# Fitting a helical minibinder to MraZ

MraZ is a bacterial transcriptional regulator, and the version used here comes from Anaerolineae. The site in question is a surface formed mostly by helices, with part of a sheet and several loops alongside. The binder is a 70-residue protein with three helices.

Target sequence: MFFGQFDHNLDDKGRLTIPSQYRDLLADVAYITQGFDDNLMVIQGDEFDSLYHKIRSMKITDSHARDLARMLFGNAVKLEMDKAGRVLISPFLREAAHLNSAVKLIGLGPYFEIWSAENWSIKAAIMNDAAERADRFNDLDLTF

Starting binder sequence: SEEETDDLLMSFVAQMVAYDIDRDPELGASGLAVLDRLLSESPDTDFTRMMRRDARRFRRKLDEVQRARA

Predicted starting complex, target first:
């Protein structure tokens, strides 16, 4: 499972060095796609396939299921790691997540996220404020 | 497993709702409908109880946003 936070940089070609802790987890099939917070997600292939089958089985509404499918699968690219443990992030995905140089990787169990370092700093500040409000009112859930 | 996949999907939908509820309340409402449906088909676990609390919080927030625009 993917755990921890890592500070990394993209090189001038848009390649990201994968933390050594994550490389065995990505040795089989994995996918990279657009996330839900102007970020990217990297998901193991078995979990990605399971999500695909679950969404296909949904009978909620056509428009809702299609929007979710477009976000998860429409921009998904098979992740190919080189011998140095680097992956190329396409220009489209870099633009979608506002990636330039400094990035933050956030492990969330079955997947990890890739954030611009700047956007992660903003998100972390927001989460700290929400946690302070939750402590004061004691009725917020800190679920991610 | 199926349970882990369902939990991951609910987490993704909840993140979508949290992002959209202030920015595009109609899209946020659509996502909340998906979340409510997934929860109605899910067993009662520590995770799904937490997700039901989140869904109630999203409902209250959506009502506030929609009332402010009425």
């Amino acid at each position: 499972m993917f755990f921890g936070q890592f500070d990394h940089n993209l090189d001038d070609k848009g390649r990201l060095t994968i933390p050594s802790q994550y490389r065995d987890l990505l040795a089989d099939v994995a996918y990279i796609t657009q996330g839900f917070d102007d970020n990217l997600m990297v998901i193991q292939g078995d979990e990605f396939d399971s999500l695909y089958h679950k969404i296909r089985s949904m009978k909620i509404t056509d428009s809702h299921a299609r929007d979710l499918a477009r976000m998860l699968f429409g921009n998904a690219v098979k992740l190919e790691m080189d011998k140095a443990g680097r992956v190329l992030i396409s220009p489209f995905l870099r633009e979608a997540a506002h990636l330039n140089s400094a990035v933050k990787l956030i492990g969330l169990g079955p997947y990890f996220e890739i954030w611009s370092a700047e956007n992660w700093s903003i998100k972390a500040a927001i989460m700290n404020d929400a946690a302070e409000r939750a402590d004061r009112f004691n009725d917020l859930d800190l679920t991610f | 497993s199926e349970e882990e996949t369902d939990d991951l999907l609910m987490s993704f939908v909840a993140q979508m709702v949290a992002y959209d509820i202030d920015r595009d309340p109609e899209l946020g409402a659509s996502g909340l409908a998906v979340l409510d449906r997934l929860l109605s088909e899910s067993p009662d676990t520590d995770f799904t109880r937490m997700m039901r609390r989140d869904a109630r919080r999203f409902r209250r927030k959506l009502d506030e946003v929609q009332r402010a625009r009425a």

Every structure and outcome below is computed, so the effects on binding are predictions and not measurements. A script chooses the substitutions. Each candidate is built on the best design so far, the incumbent, and compared with it. Substitutions always refer to the binder.

## Helix 3 and the middle of helices 1 and 2

The first candidate, Asp54Lys, reverses a charge on helix 3. The model cannot place the starting design on MraZ with confidence, so Asp54 has no known partner. The substitution is predicted to be harmful and is dropped. The placement stays uncertain, leaving no contacts to explain the result.

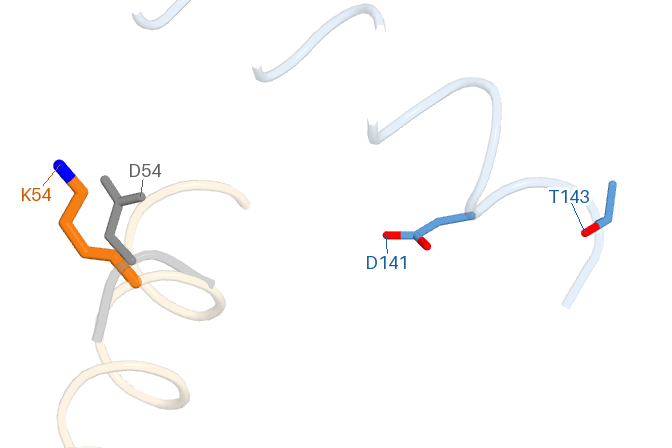
Asp54Lys is shown with target Asp141 and Thr143, with the old side chain in gray, the new one in orange and target residues in blue, as in all the close-ups. Dashes in these pictures mark polar contacts in a single prediction; the description keeps to bonds found in a majority of the models.

Met50His, also on helix 3, puts a polar ring in place of a methionine whose contacts are equally unknown. The prediction is that it is harmless but brings no gain, so the starting design stays. His50 finds no lasting partner on the target, which may be why it matters so little.

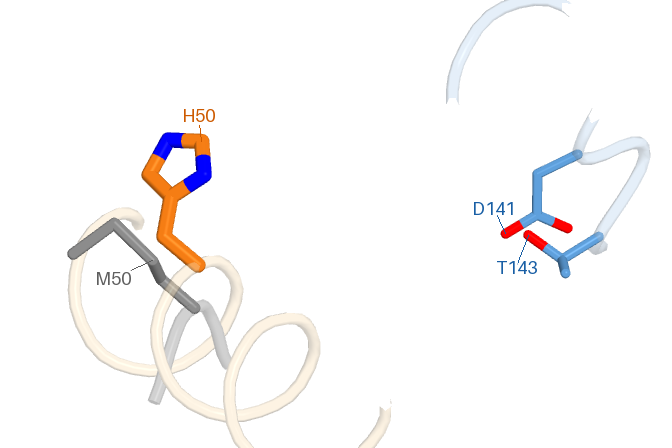
Met50His is shown with target Asp141 and Thr143.

Met16Ala and Leu38Tyr come together, shrinking a side chain on helix 1 and enlarging one on helix 2. Neither old residue has a reliable position against the target. The pair is predicted to be neutral and is not kept. Ala16 rests against target Phe36 and Tyr38 against target Met58, so both can reach hydrophobic groups, though without a net benefit.

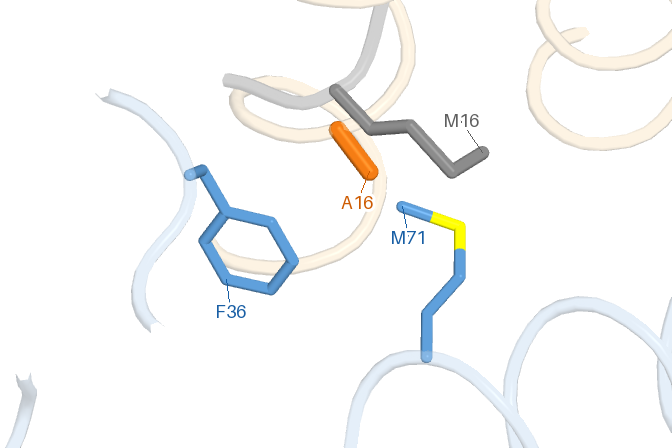
Met16Ala is shown with target Phe36 and Met71.

Phe12Tyr and Tyr19Trp alter two aromatic residues on helix 1, again with no established contacts to lose. This combination is predicted to be harmful. The model still settles on no arrangement, so neither the added hydroxyl nor the larger ring can be singled out.

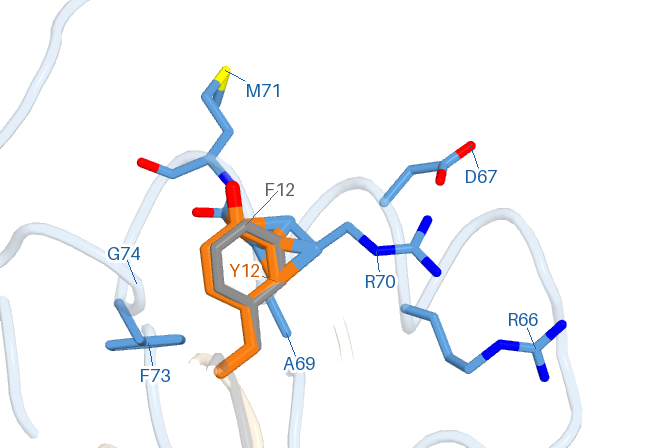
Phe12Tyr is shown with the old binder laid onto the new pose, near target residues including Arg70, Met71 and Phe73.

Leu9Asn swaps a hydrophobic residue on helix 1, its partners still undefined, for a small polar amide. The predicted effect is harmful, and Leu9 stays. There is no trustworthy complex to inspect, but asparagine is both less hydrophobic and less suited to a helix than leucine, and either could contribute.

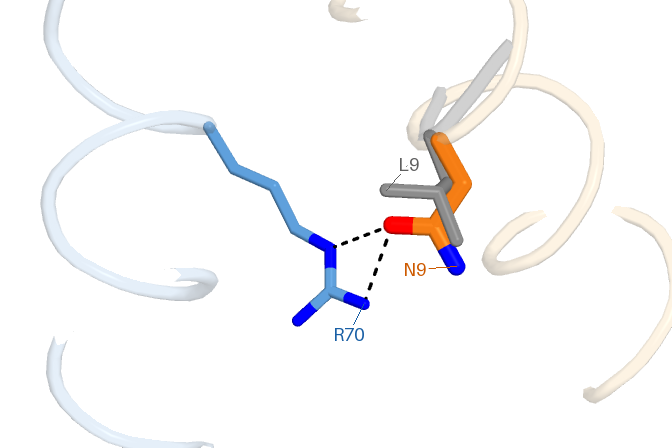
Leu9Asn is shown near target Arg70, with the old binder laid onto the new pose.

Another candidate combines Leu9Met with Val34Gly on helix 2, where the valine likewise has no assigned contacts. It is predicted to be harmful, and the binder remains poorly placed. Methionine keeps position 9 hydrophobic, while glycine removes a side chain and tends to loosen a helix. Glycine is a plausible culprit, but the two changes are not separated.

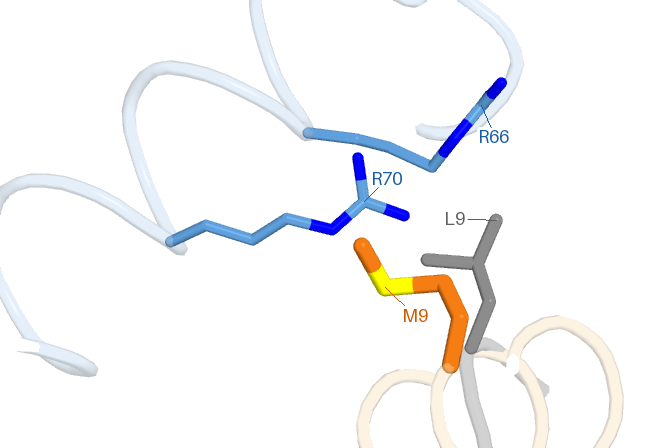
Leu9Met is shown near target Arg66 and Arg70, with the old binder laid onto the new pose.

Asp20Gln removes a negative charge from helix 1, at a residue with no dependable view of its target neighbors. The substitution is predicted to be helpful, and this candidate becomes the incumbent. The binder now has an interpretable position, in which Gln20 just grazes target Met71. So light a touch hardly explains the gain. Glutamine may favor the helix more than aspartate does, or a neutral group may sit more easily near the target's acidic residues.

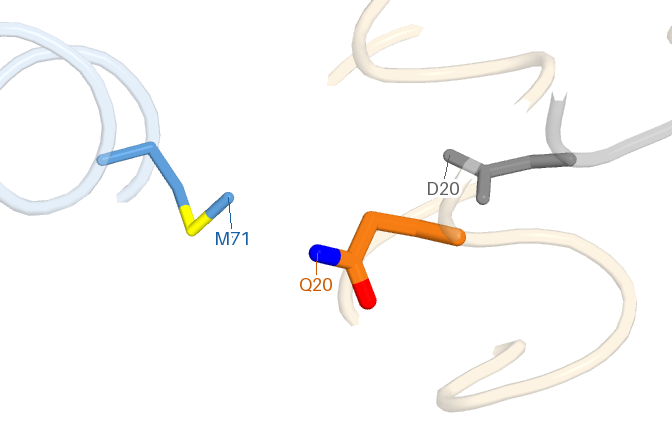
Asp20Gln is shown with target Met71.

## Along helix 1

Glu3Arg reverses a charge near the binder's N-terminus, where Glu3 has no consistent contact with MraZ. The model predicts a harmless change with no advantage, and the incumbent stands. Arg3 also stays clear of the target, suggesting that the charge here has little bearing on the interface.

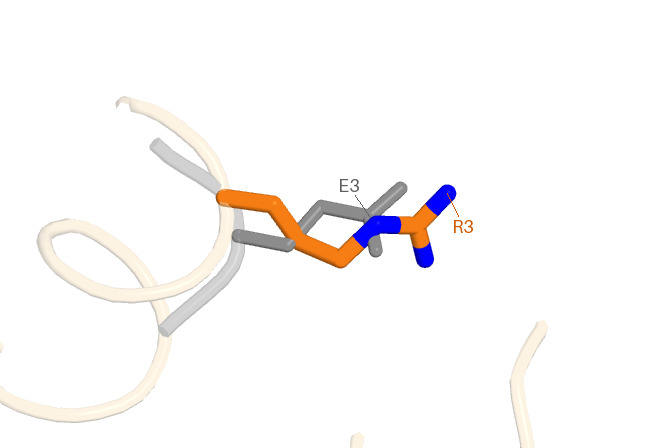
Glu3Arg is shown with no target residue close enough to be drawn.

Val13Ala and Met16Phe change neighboring turns of helix 1. In the incumbent, Val13 leans on target Leu68, while Met16 lies against target Phe36, Leu68 and Met71. Together the substitutions are predicted to be helpful, and both are carried forward.

Phe16 keeps the methionine's partners and adds target Asp67, while Ala13 only brushes Leu68. Elsewhere, binder Thr5 gains a hydrogen bond to target Glu47, binder Tyr19 meets target Met71 as binder Leu27 leaves it, and binder Arg37 reaches target Met58. A rigid aromatic ring may fill this hydrophobic patch better than methionine, with the smaller alanine making room. That reading applies to the pair, since neither substitution is tried alone.

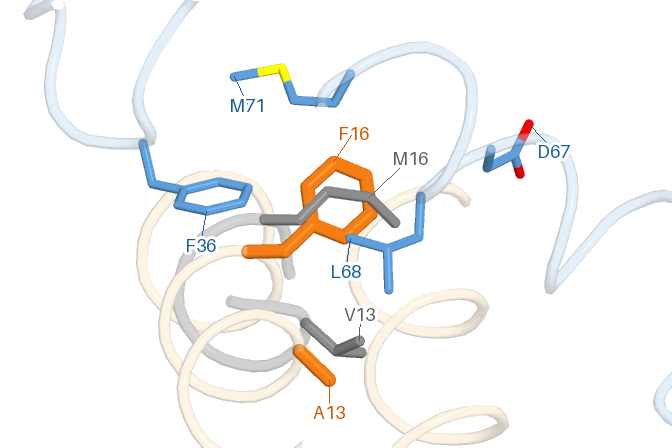
Met16Phe and Val13Ala are shown with target Phe36, Asp67, Leu68 and Met71.

## Around target Lys54 and Met58

Val34Gly returns, this time with Glu41Ile. Val34 now sits among target Met58, His64 and Leu68, and Glu41 is at the edge of contact with target Lys54. The candidate is predicted to be harmful and is discarded.

Gly34 retains only a faint touch on Leu68, Ile41 barely reaches Lys54, and the whole binder shifts. New contacts appear with target Met71, Leu72 and Phe73, but binder Leu8 loses target Pro110, Phe12 loses target Ile43, and Phe16 loses target Leu68. The valine probably helps hold helix 2 in place. That would fit both candidates containing Gly34, although each carries a second substitution.

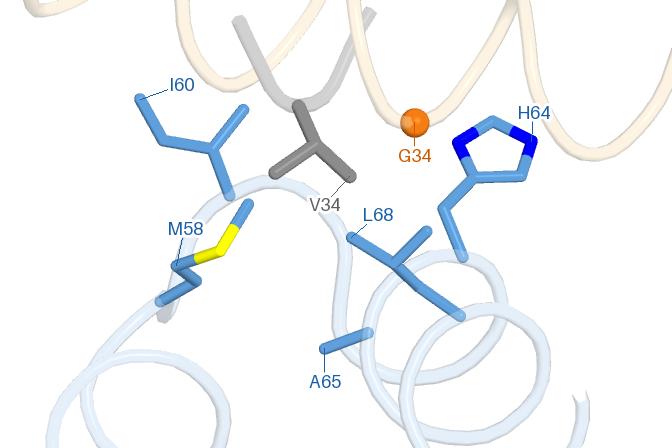
Val34Gly is shown with target Met58, Ile60, His64, Ala65 and Leu68.

Asp6Ser shortens and neutralizes a helix 1 residue that forms a salt bridge with target Lys54. It is predicted to be harmless, though no improvement, so Asp6 remains. Ser6 scarcely touches the lysine, but binder Glu41 now forms a salt bridge with it. One acidic residue appears able to cover for the other.

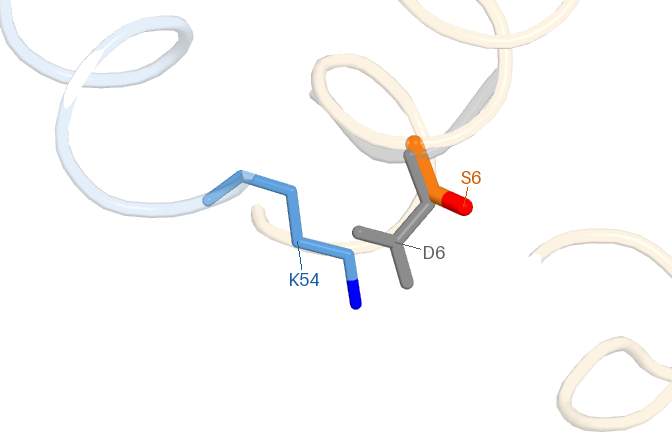
Asp6Ser is shown with target Lys54.

With Leu38Met, a helix 2 leucine that rests on target Met58 becomes more flexible. The predicted outcome is neutral, and the leucine stays. Met38 keeps the contact, although binder Arg37 loses its own packing against Met58. Taken with the earlier tyrosine, this suggests that the spot accepts several hydrophobic shapes.

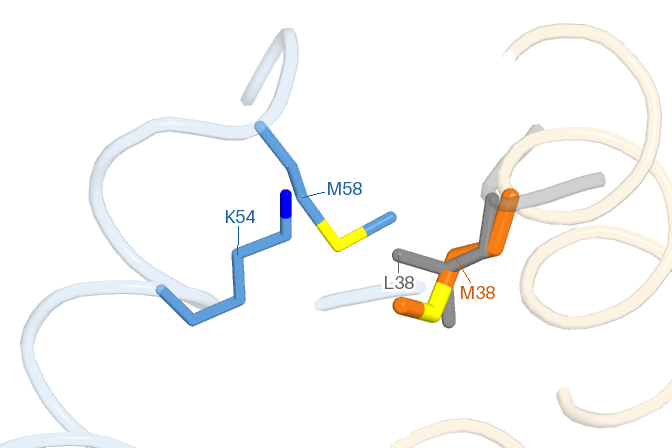
Leu38Met is shown with target Lys54 and Met58.

## Helix 3 and the rim of the interface

Arg57Thr removes a long, positive side chain on helix 3 that has no persistent contact with MraZ. The change is predicted to be harmless, with nothing gained, and it is not adopted. Thr57 finds no steady partner either, consistent with this helix lying outside the main interface.

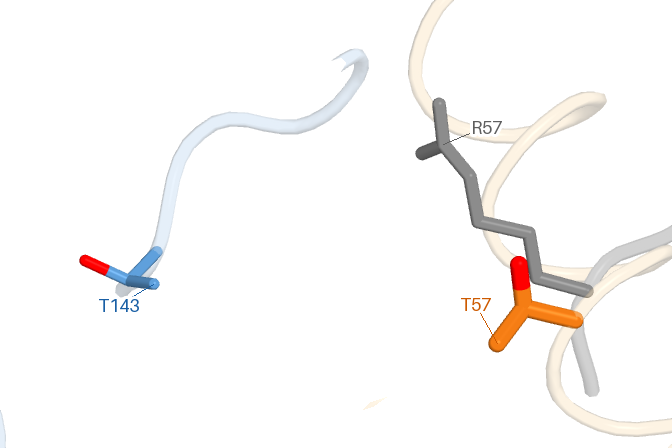
Arg57Thr is shown with target Thr143.

Tyr19Ser takes away a ring on helix 1 that packs against target Phe36 and Met71 and hydrogen-bonds to target Asp38. The model predicts that this is helpful, making it the new incumbent.

Ser19 only skims Phe36, and binder Glu41 gains a salt bridge to target Lys54. The local contacts do not explain the improvement, because the serine makes fewer of them. Perhaps the tyrosine crowds the target loop carrying Phe36, and a small residue lets the binder settle. A residue can touch the target in several places without being the best choice for its position.

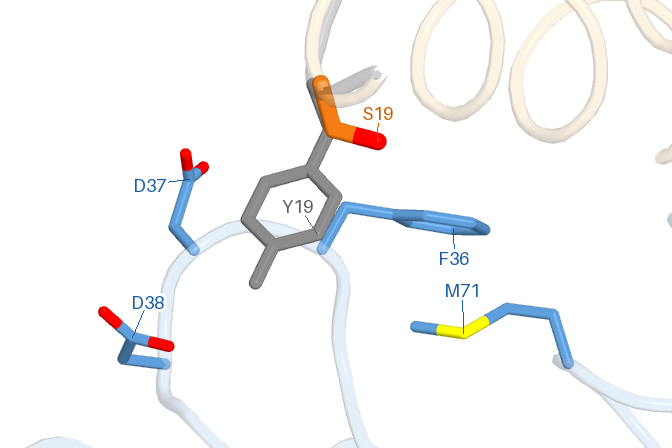
Tyr19Ser is shown with target Phe36, Asp37, Asp38 and Met71.

Glu26Gly and Arg37Ser both trim helix 2. Glu26 has no regular partner, whereas Arg37 lies along target Met58 and Lys59 and hydrogen-bonds to the backbone of Lys59. The pair is predicted to be harmless but no better, so the incumbent is unchanged. Gly26 makes no steady contact, and Ser37 lightly touches target Met58 and Ile60. The arginine's interactions look dispensable, perhaps because they are exposed to water, unless the glycine offsets their loss.

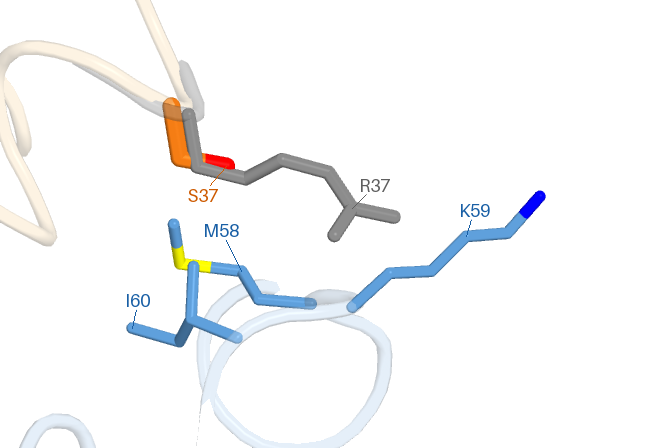
Arg37Ser is shown with target Met58, Lys59 and Ile60.

Ser19Arg and Asp22Pro alter the far end of helix 1, where Ser19 skims target Phe36 and Asp22 has no stable contact. Their combined effect is predicted to be harmful, and neither is kept.

Arg19 forms a salt bridge with target Asp38 and a hydrogen bond to the backbone of Phe36. Pro22 has no lasting partner, and binder Phe16 loses its contact with target Asp67. A bulky residue at 19 may again hinder seating, or proline may distort the end of the helix. This candidate cannot distinguish the two.

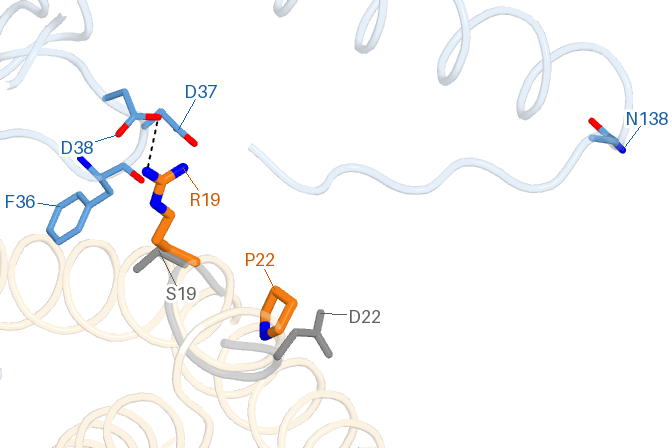
Ser19Arg and Asp22Pro are shown with target Phe36, Asp37, Asp38 and Asn138.

## The whole interface

The best design overall carries Val13Ala, Met16Phe, Tyr19Ser and Asp20Gln, all on helix 1. It is predicted to be far better than the starting design, and the model is confident of its interface.

Final binder sequence: SEEETDDLLMSFAAQFVASQIDRDPELGASGLAVLDRLLSESPDTDFTRMMRRDARRFRRKLDEVQRARA

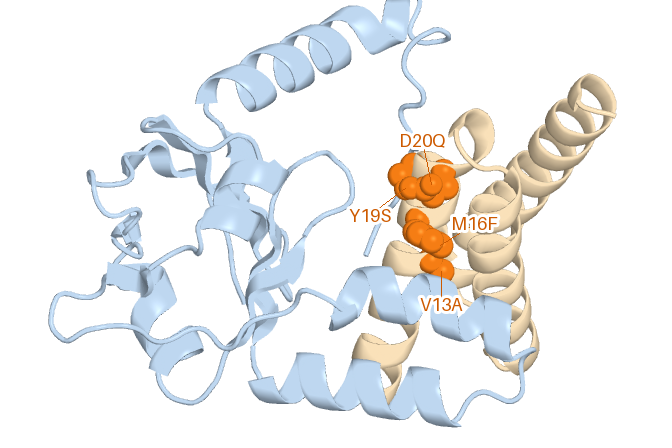
The final complex is shown with the target in pale blue, the binder in pale orange and the side chains that differ from the start as orange spheres.

The predictions favor a hydrophobic stripe along helix 1. Binder Leu8 meets target Leu51, Pro110 and Tyr111, and Leu9 meets target Leu51, Lys54 and Ile55. Phe12 nestles among target Phe36, Met41, Ile43, Leu51, Leu72 and Tyr111. Phe16 covers target Phe36, Asp67, Leu68 and Met71, with a small alanine beside it at position 13. On helix 2, the model favors keeping Val34 against target Met58, Ile60 and Leu68, while position 38 appears tolerant of different hydrophobic side chains.

Polar contacts border this core. Binder Thr5 hydrogen-bonds to target Glu47, and binder Ser30 to target Asp67, though neither position is varied. Binder Asp6 and Glu41 both pair with target Lys54, where one acidic partner may be enough. Near the end of helix 1, the predictions prefer a small serine at 19 and a neutral glutamine at 20.

They argue against asparagine at 9 and lysine at 54. On less direct evidence from paired substitutions, they also discourage glycine at 34, bulky residues at 19, tyrosine at 12 and proline at 22. Above all, the modelled target favors well-fitted hydrophobic side chains from helices 1 and 2, with an uncrowded edge beside its Phe36 loop.